Biochemist: The target is a BrnT family toxin from a Poribacteria bacterium: MSVQWRFSWDPRKNQINIVKHHVSFSKAAKIFDGPRLEKEDTRRDYGEKRMLALGRSEGRILRVVYTRRSSSIRIISARKANTHERAEYIRRIQSF

The starting binder is an antibody Fv: VH: QVQLQQSGPELVRPGVSVKISCKGSGYTFTDHLMHWVKQSHAKSLEWIGVFNPKRGKTNYNQKFKGRATMTVDKSSSTAYMELARLTSEDSAIYYCARARRLSKYNYAMDYWGQGTSVTVSS VL: DIVLTQSPASLAVSLGQRATISCRASESGWRITWAILNWFQQKPGQPPKLLISAASNRESGVPARFIGSGSGTDFSLNIHPVEEDDTAMYFCQQHFPNEATFGGGTKLEIK

Where do they meet?

Structural biologist: The light chain's CDR-L1 runs along target residues Pro35 to Lys39, CDR-L3 lies beside the helix around Arg91 to Ile93, and the heavy chain surrounds the target's terminal Phe96. Numbering is sequential along each chain; H: and L: mark heavy and light, and unprefixed residues are the target's. All structures and binding outcomes here are computed, with no experiment behind them.

Biochemist: The first round is L:W34H, where the tryptophan rests on Pro35. Does the variant bind less well than the starting design?

Structural biologist: No, it is predicted to bind better and becomes the incumbent, the design that new edits build on. Histidine also rests on Pro35, so the contacts don't explain the gain.

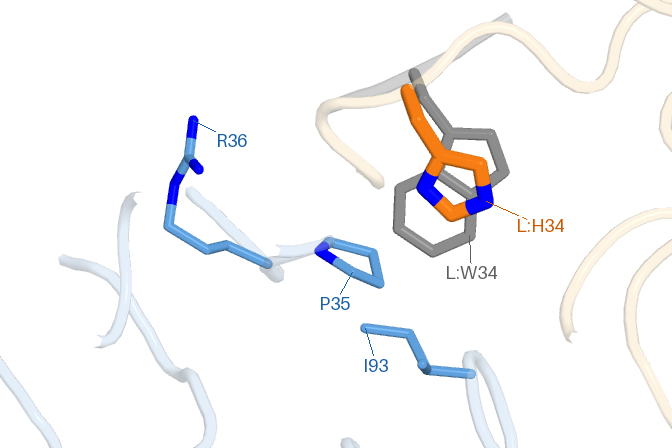
L:W34H beside Pro35, Arg36 and Ile93, with the old side chain gray, the new one orange and target residues blue. Here and below, any dashes link polar atoms that lie close in one sampled model; only those that persist from model to model count as bonds in the text.

Biochemist: Next come L:G29Q, L:W30I and L:I32Y together. The glycine grazes Glu38 and Lys39. The tryptophan covers Leu37 to Lys39, Leu52 to Leu54 and Glu88, and its backbone hydrogen-bonds to Arg92. The isoleucine touches Leu37 and Arg92. Which way does affinity shift?

Structural biologist: Sharply downward in the prediction, so the incumbent stays. The variant has no reliable placement on the target. Losing the broad indole may contribute, but the edits can't be separated.

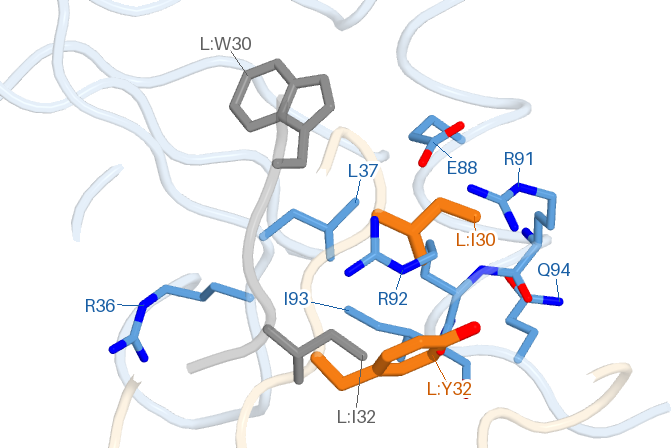
L:W30I and L:I32Y overlaid on the earlier design's pose, near Leu37, Glu88 and Arg92.

Biochemist: Now H:L33D, H:R101E and L:W30Q. The leucine brushes Phe96, the arginine brushes Ser95, and the tryptophan covers that same patch. Does this leave binding intact?

Structural biologist: No, it impairs predicted binding. The aspartate still brushes Phe96, the glutamate has no steady partner, and L:His34 gains Gly34. L:Gln30 keeps only Leu37 and Lys39. Uncovering Leu52 and Leu54 is a plausible cost, though the new negative charges could matter too.

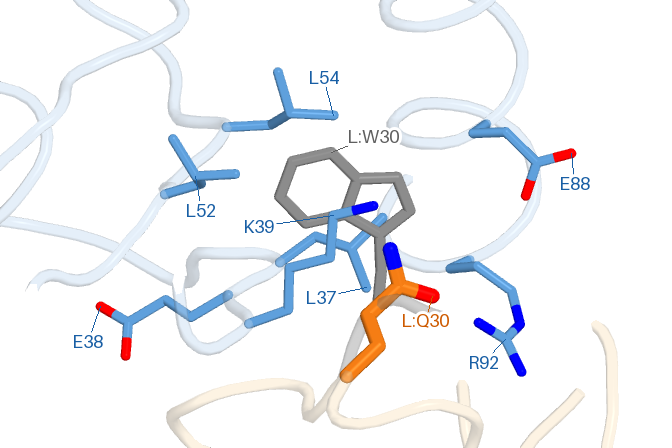
L:W30Q with Leu37, Lys39, Leu52 and Leu54.

Biochemist: H:Lys104 hydrogen-bonds to Ser95 through its backbone. What's the binding outcome of H:K104P?

Structural biologist: A predicted reduction. The bond disappears and proline only skims Ile93. Proline lacks an amide hydrogen and restricts the backbone, either of which might unsettle CDR-H3.

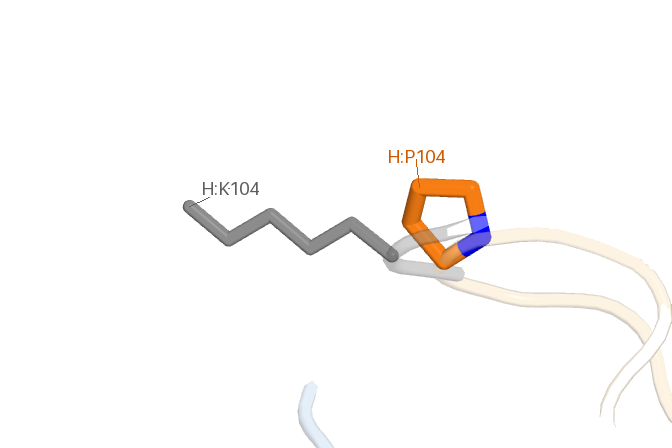
Close-up of H:K104P.

Biochemist: L:G29L alone replaces the glycine that grazes Glu38 and Lys39. Does it bind less well than the incumbent?

Structural biologist: Yes, far less well by prediction, with no dependable bound arrangement. Both variants replacing this glycine share that fate, suggesting that CDR-L1 needs its small size or backbone freedom.

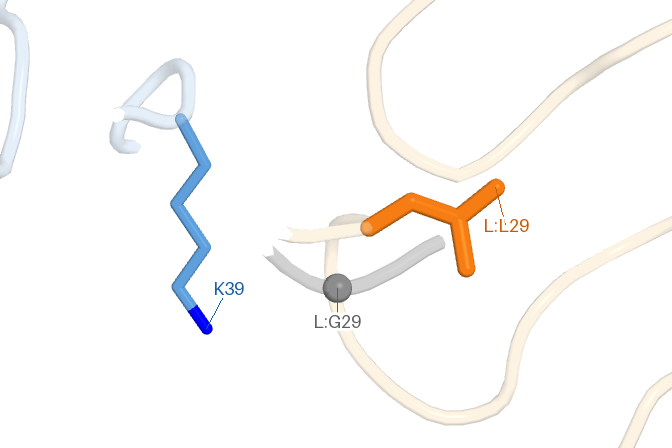
L:G29L beside Lys39.

Biochemist: In CDR-L3, L:Phe96 makes only glancing contact with Arg92. Predict the direction for L:F96L.

Structural biologist: Neither direction; computed affinity is about unchanged, and the incumbent stays. Leucine touches Arg92 just as lightly, so the ring seems to add little in this design.

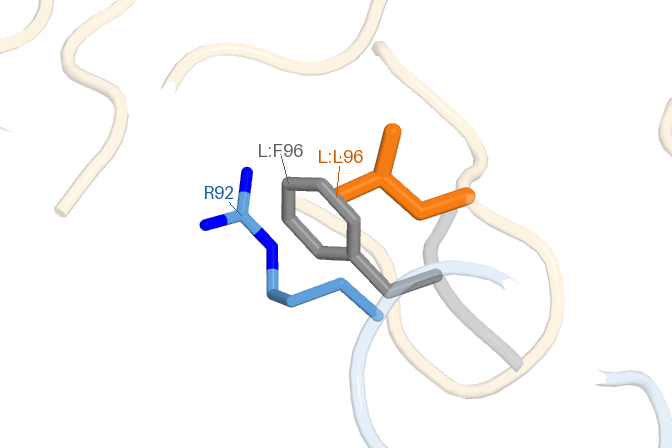
L:F96L beside Arg92.

Biochemist: L:Thr33 pairs backbone to backbone with Arg36, bonds its hydroxyl to that residue's backbone, and lies against Arg36 and Glu38. Does L:T33Y leave binding intact?

Structural biologist: No, predicted binding is severely impaired, and no trustworthy pose emerges. Tyrosine is probably too bulky where the two backbones approach so closely.

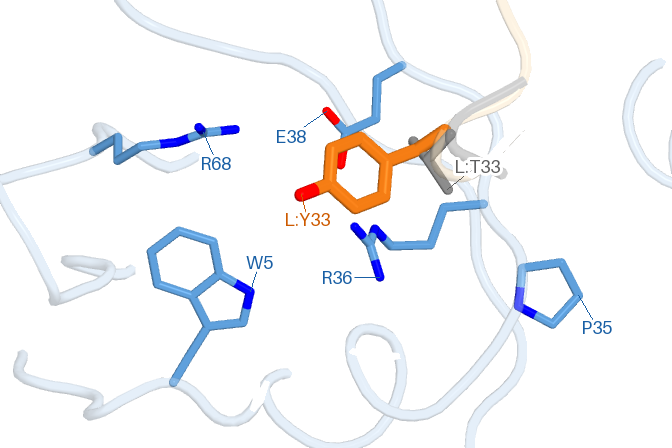
L:T33Y among Trp5, Pro35, Arg36, Glu38 and Arg68.

Biochemist: L:Pro97 in CDR-L3 sits against Arg92 and Ile93. What comes of L:P97F?

Structural biologist: A large predicted improvement, giving a new incumbent. The new ring meets Ser95, while neighboring L:Phe96 now engages Pro35 and Ile93. L:Trp30 loses Glu88, and L:Glu99 loses its salt bridge to Arg91. Replacing the rigid proline may let the loop settle with more nonpolar surface buried.

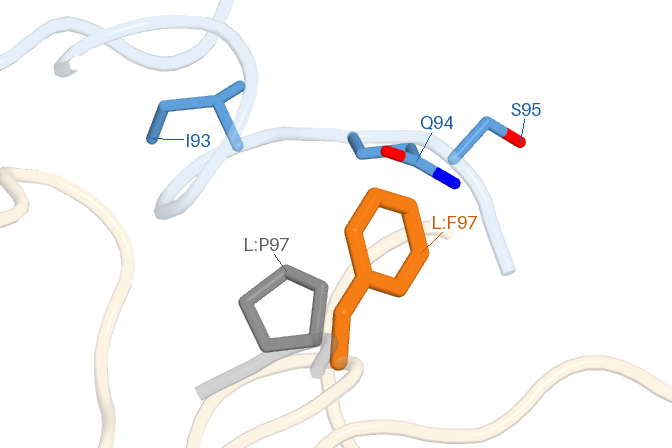
L:P97F near Ile93, Gln94 and Ser95, with the old binder laid onto the new pose.

Biochemist: This round combines L:R31F, L:I32V and L:H95K. The arginine has backbone pairing and a salt bridge with Glu38, the isoleucine touches Leu37, Arg92 and Ile93, and the histidine has no lasting target contact. Is binding weaker?

Structural biologist: No, it is predicted to be stronger, and all three edits enter the incumbent. L:Phe31 keeps the backbone pairing and lies against Glu38 and Met51, L:Val32 keeps Arg92 and Ile93, and L:Lys95 finds no steady partner.

Elsewhere, L:Asp1 gains a salt bridge to Arg92, L:Asn98 bonds to the Arg91 backbone, L:Phe97 trades Ser95 for Ile93, and L:Trp30 loses Ala53. A better fit against the helix may explain the gain, but no single edit can take credit.

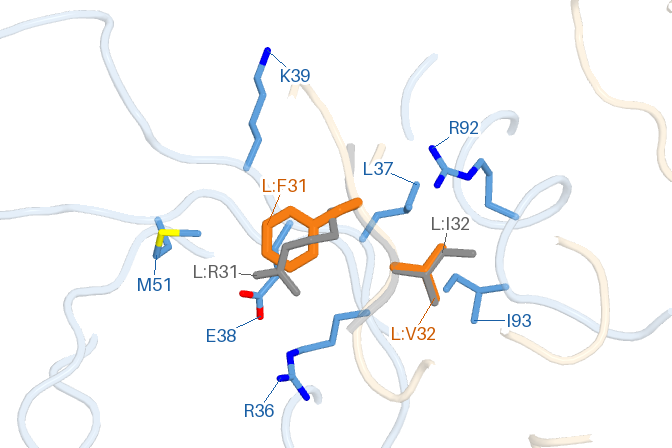
L:R31F and L:I32V with Leu37, Glu38, Met51, Arg92 and Ile93.

Biochemist: L:Thr33 still holds the Arg36 backbone through both its own backbone and its hydroxyl. Which way does L:T33N move affinity?

Structural biologist: Downward; predicted affinity drops. Asparagine preserves the backbone pairing and packing, but its side chain bonds to Glu38 instead. Threonine's short reach to the Arg36 backbone appears more valuable.

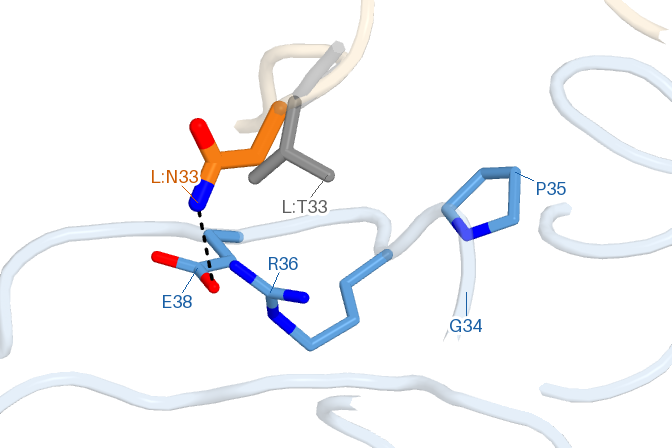
L:T33N beside Gly34, Pro35, Arg36 and Glu38.

Biochemist: L:F31R restores arginine where the ring touches Glu38 and Met51. Does binding stay intact?

Structural biologist: Yes, essentially untouched in the prediction; the incumbent keeps phenylalanine. Backbone pairing persists and the Glu38 salt bridge returns, while L:Asp1 loses Arg92 and other contacts reshuffle. Either side chain seems to serve, so the earlier gain probably owes more to L:I32V, L:H95K or both.

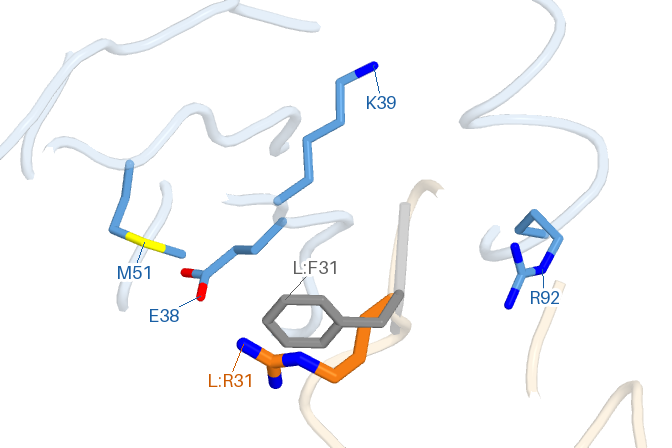
L:F31R with Glu38, Lys39, Met51 and Arg92.

Biochemist: Take H:L33F, L:T33I and L:F96M together. The leucine touches the target's Phe96, the threonine holds Arg36, and L:Phe96 rests on Pro35 and Ile93. What's the outcome?

Structural biologist: A large predicted reduction. H:Phe33 still touches Phe96. L:Ile33 keeps the backbone pairing but has no hydroxyl to offer, and L:Met96 makes no steady contact. L:Asn98 also loses its Arg91 bond, although L:Val32 gains Leu37 and L:His34 bonds to Gly34. The missing hydroxyl and light-chain ring are both suspects, though neither is isolated.

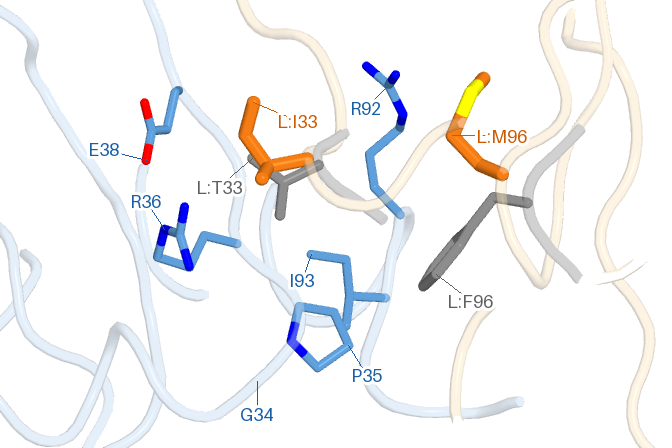
L:T33I and L:F96M with Pro35, Arg36, Glu38 and Ile93.

Biochemist: H:Tyr105 in CDR-H3 leans on Pro35. Does H:Y105L bind less well than the incumbent?

Structural biologist: Yes, it is expected to bind less well. Leucine still reaches Pro35, but the L:Trp30 backbone loses its bond to Arg92. Aromatic faces stack well on proline, which may be tyrosine's advantage.

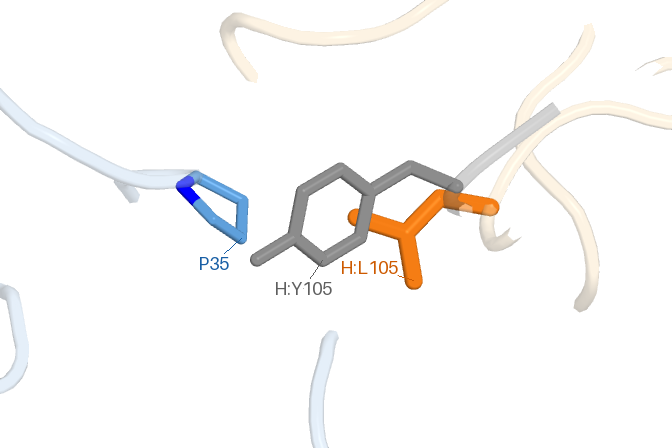
H:Y105L beside Pro35.

Biochemist: H:Arg55 in CDR-H2 now only skims Phe96. Predict the shift for H:R55Y.

Structural biologist: No real shift in computed affinity, so the incumbent stays. Tyrosine makes no stable contact, suggesting a peripheral position. The bond from L:Trp30 to Arg92 disappears here too, so its loss alone is unlikely to explain the previous round.

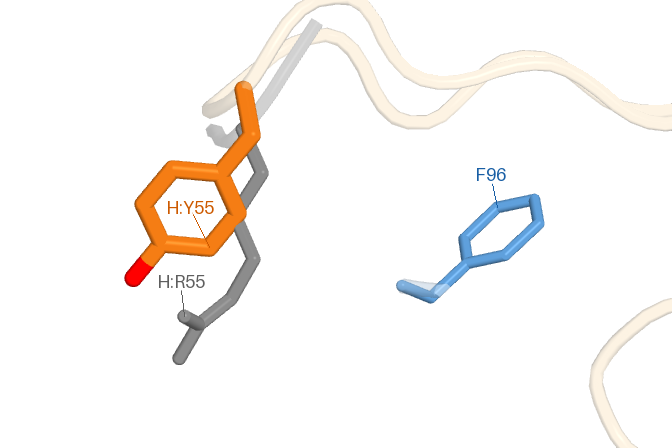
H:R55Y near the target's Phe96.

Biochemist: L:Asn98 hydrogen-bonds to the backbones of Arg91 and Arg92 and touches Phe96. Does L:N98I leave binding intact?

Structural biologist: No, predicted binding suffers greatly. Isoleucine keeps Phe96, and L:Val32 gains Leu37, but the hydrogen bonds vanish. Helix ends expose backbone groups that an amide can satisfy and a hydrocarbon cannot, which likely accounts for the drop.

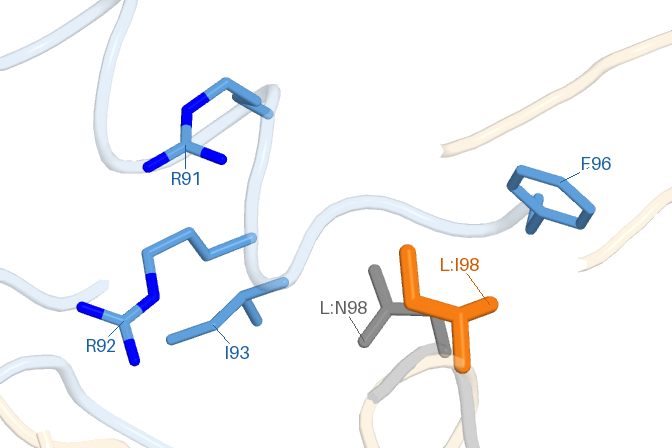
L:N98I with Arg91, Arg92, Ile93 and Phe96.

Biochemist: L:Phe97 now nestles against Ile93 and the target's Phe96. What does L:F97D do to binding?

Structural biologist: It brings a predicted reduction. Aspartate hardly reaches Phe96 and loses Ile93, though L:Asn98 adds packing against Arg92. A short, charged side chain probably suits these nonpolar neighbors poorly.

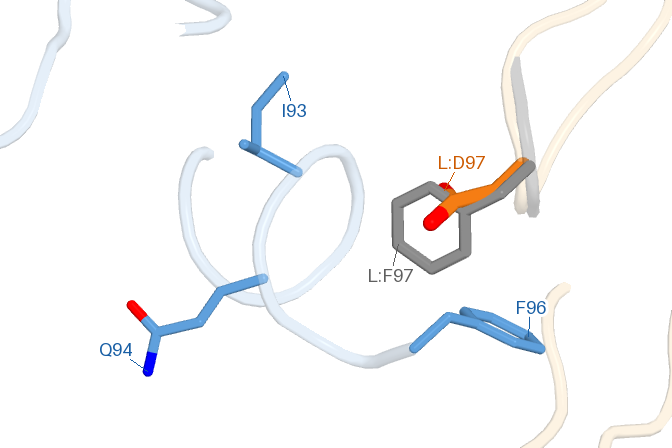
L:F97D with Ile93, Gln94 and Phe96.

Biochemist: Which design comes out best overall?

Structural biologist: The incumbent carrying L:R31F, L:I32V, L:W34H, L:H95K and L:P97F. It has a confidently modelled interface and is predicted to bind far better than the start. Its sequence is: VH: QVQLQQSGPELVRPGVSVKISCKGSGYTFTDHLMHWVKQSHAKSLEWIGVFNPKRGKTNYNQKFKGRATMTVDKSSSTAYMELARLTSEDSAIYYCARARRLSKYNYAMDYWGQGTSVTVSS VL: DIVLTQSPASLAVSLGQRATISCRASESGWFVTHAILNWFQQKPGQPPKLLISAASNRESGVPARFIGSGSGTDFSLNIHPVEEDDTAMYFCQQKFFNEATFGGGTKLEIK

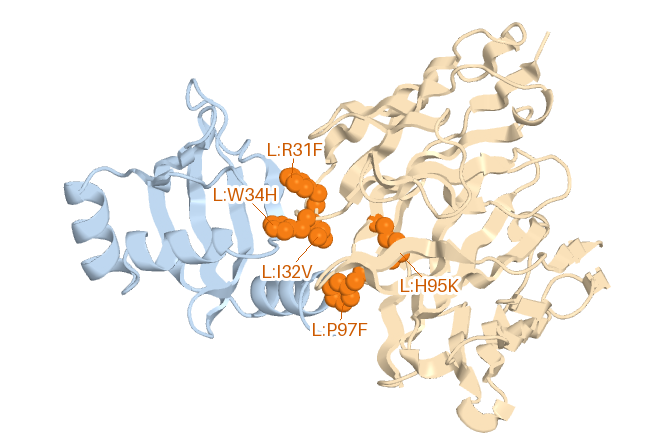
The whole final complex, with the target pale blue, the binder pale orange and side chains that differ from the start as orange spheres.

Biochemist: So what does this target want from a binder?

Structural biologist: Along Arg36 to Lys39, the predictions favor backbone pairing from CDR-L1, with tiny L:Gly29, broad L:Trp30 over the target's leucines, and the hydroxyl of L:Thr33. Either L:Phe31 or L:Arg31 serves. Around Pro35, Ile93 and Phe96, they favor rings: L:His34, L:Phe96, L:Phe97 and H:Tyr105. At the helix end, they favor the amide of L:Asn98.

They disfavor enlarging that glycine, replacing side chains that hydrogen-bond to the target's backbone, putting proline in place of H:Lys104, and exchanging well-packed aromatics for aliphatic or acidic residues.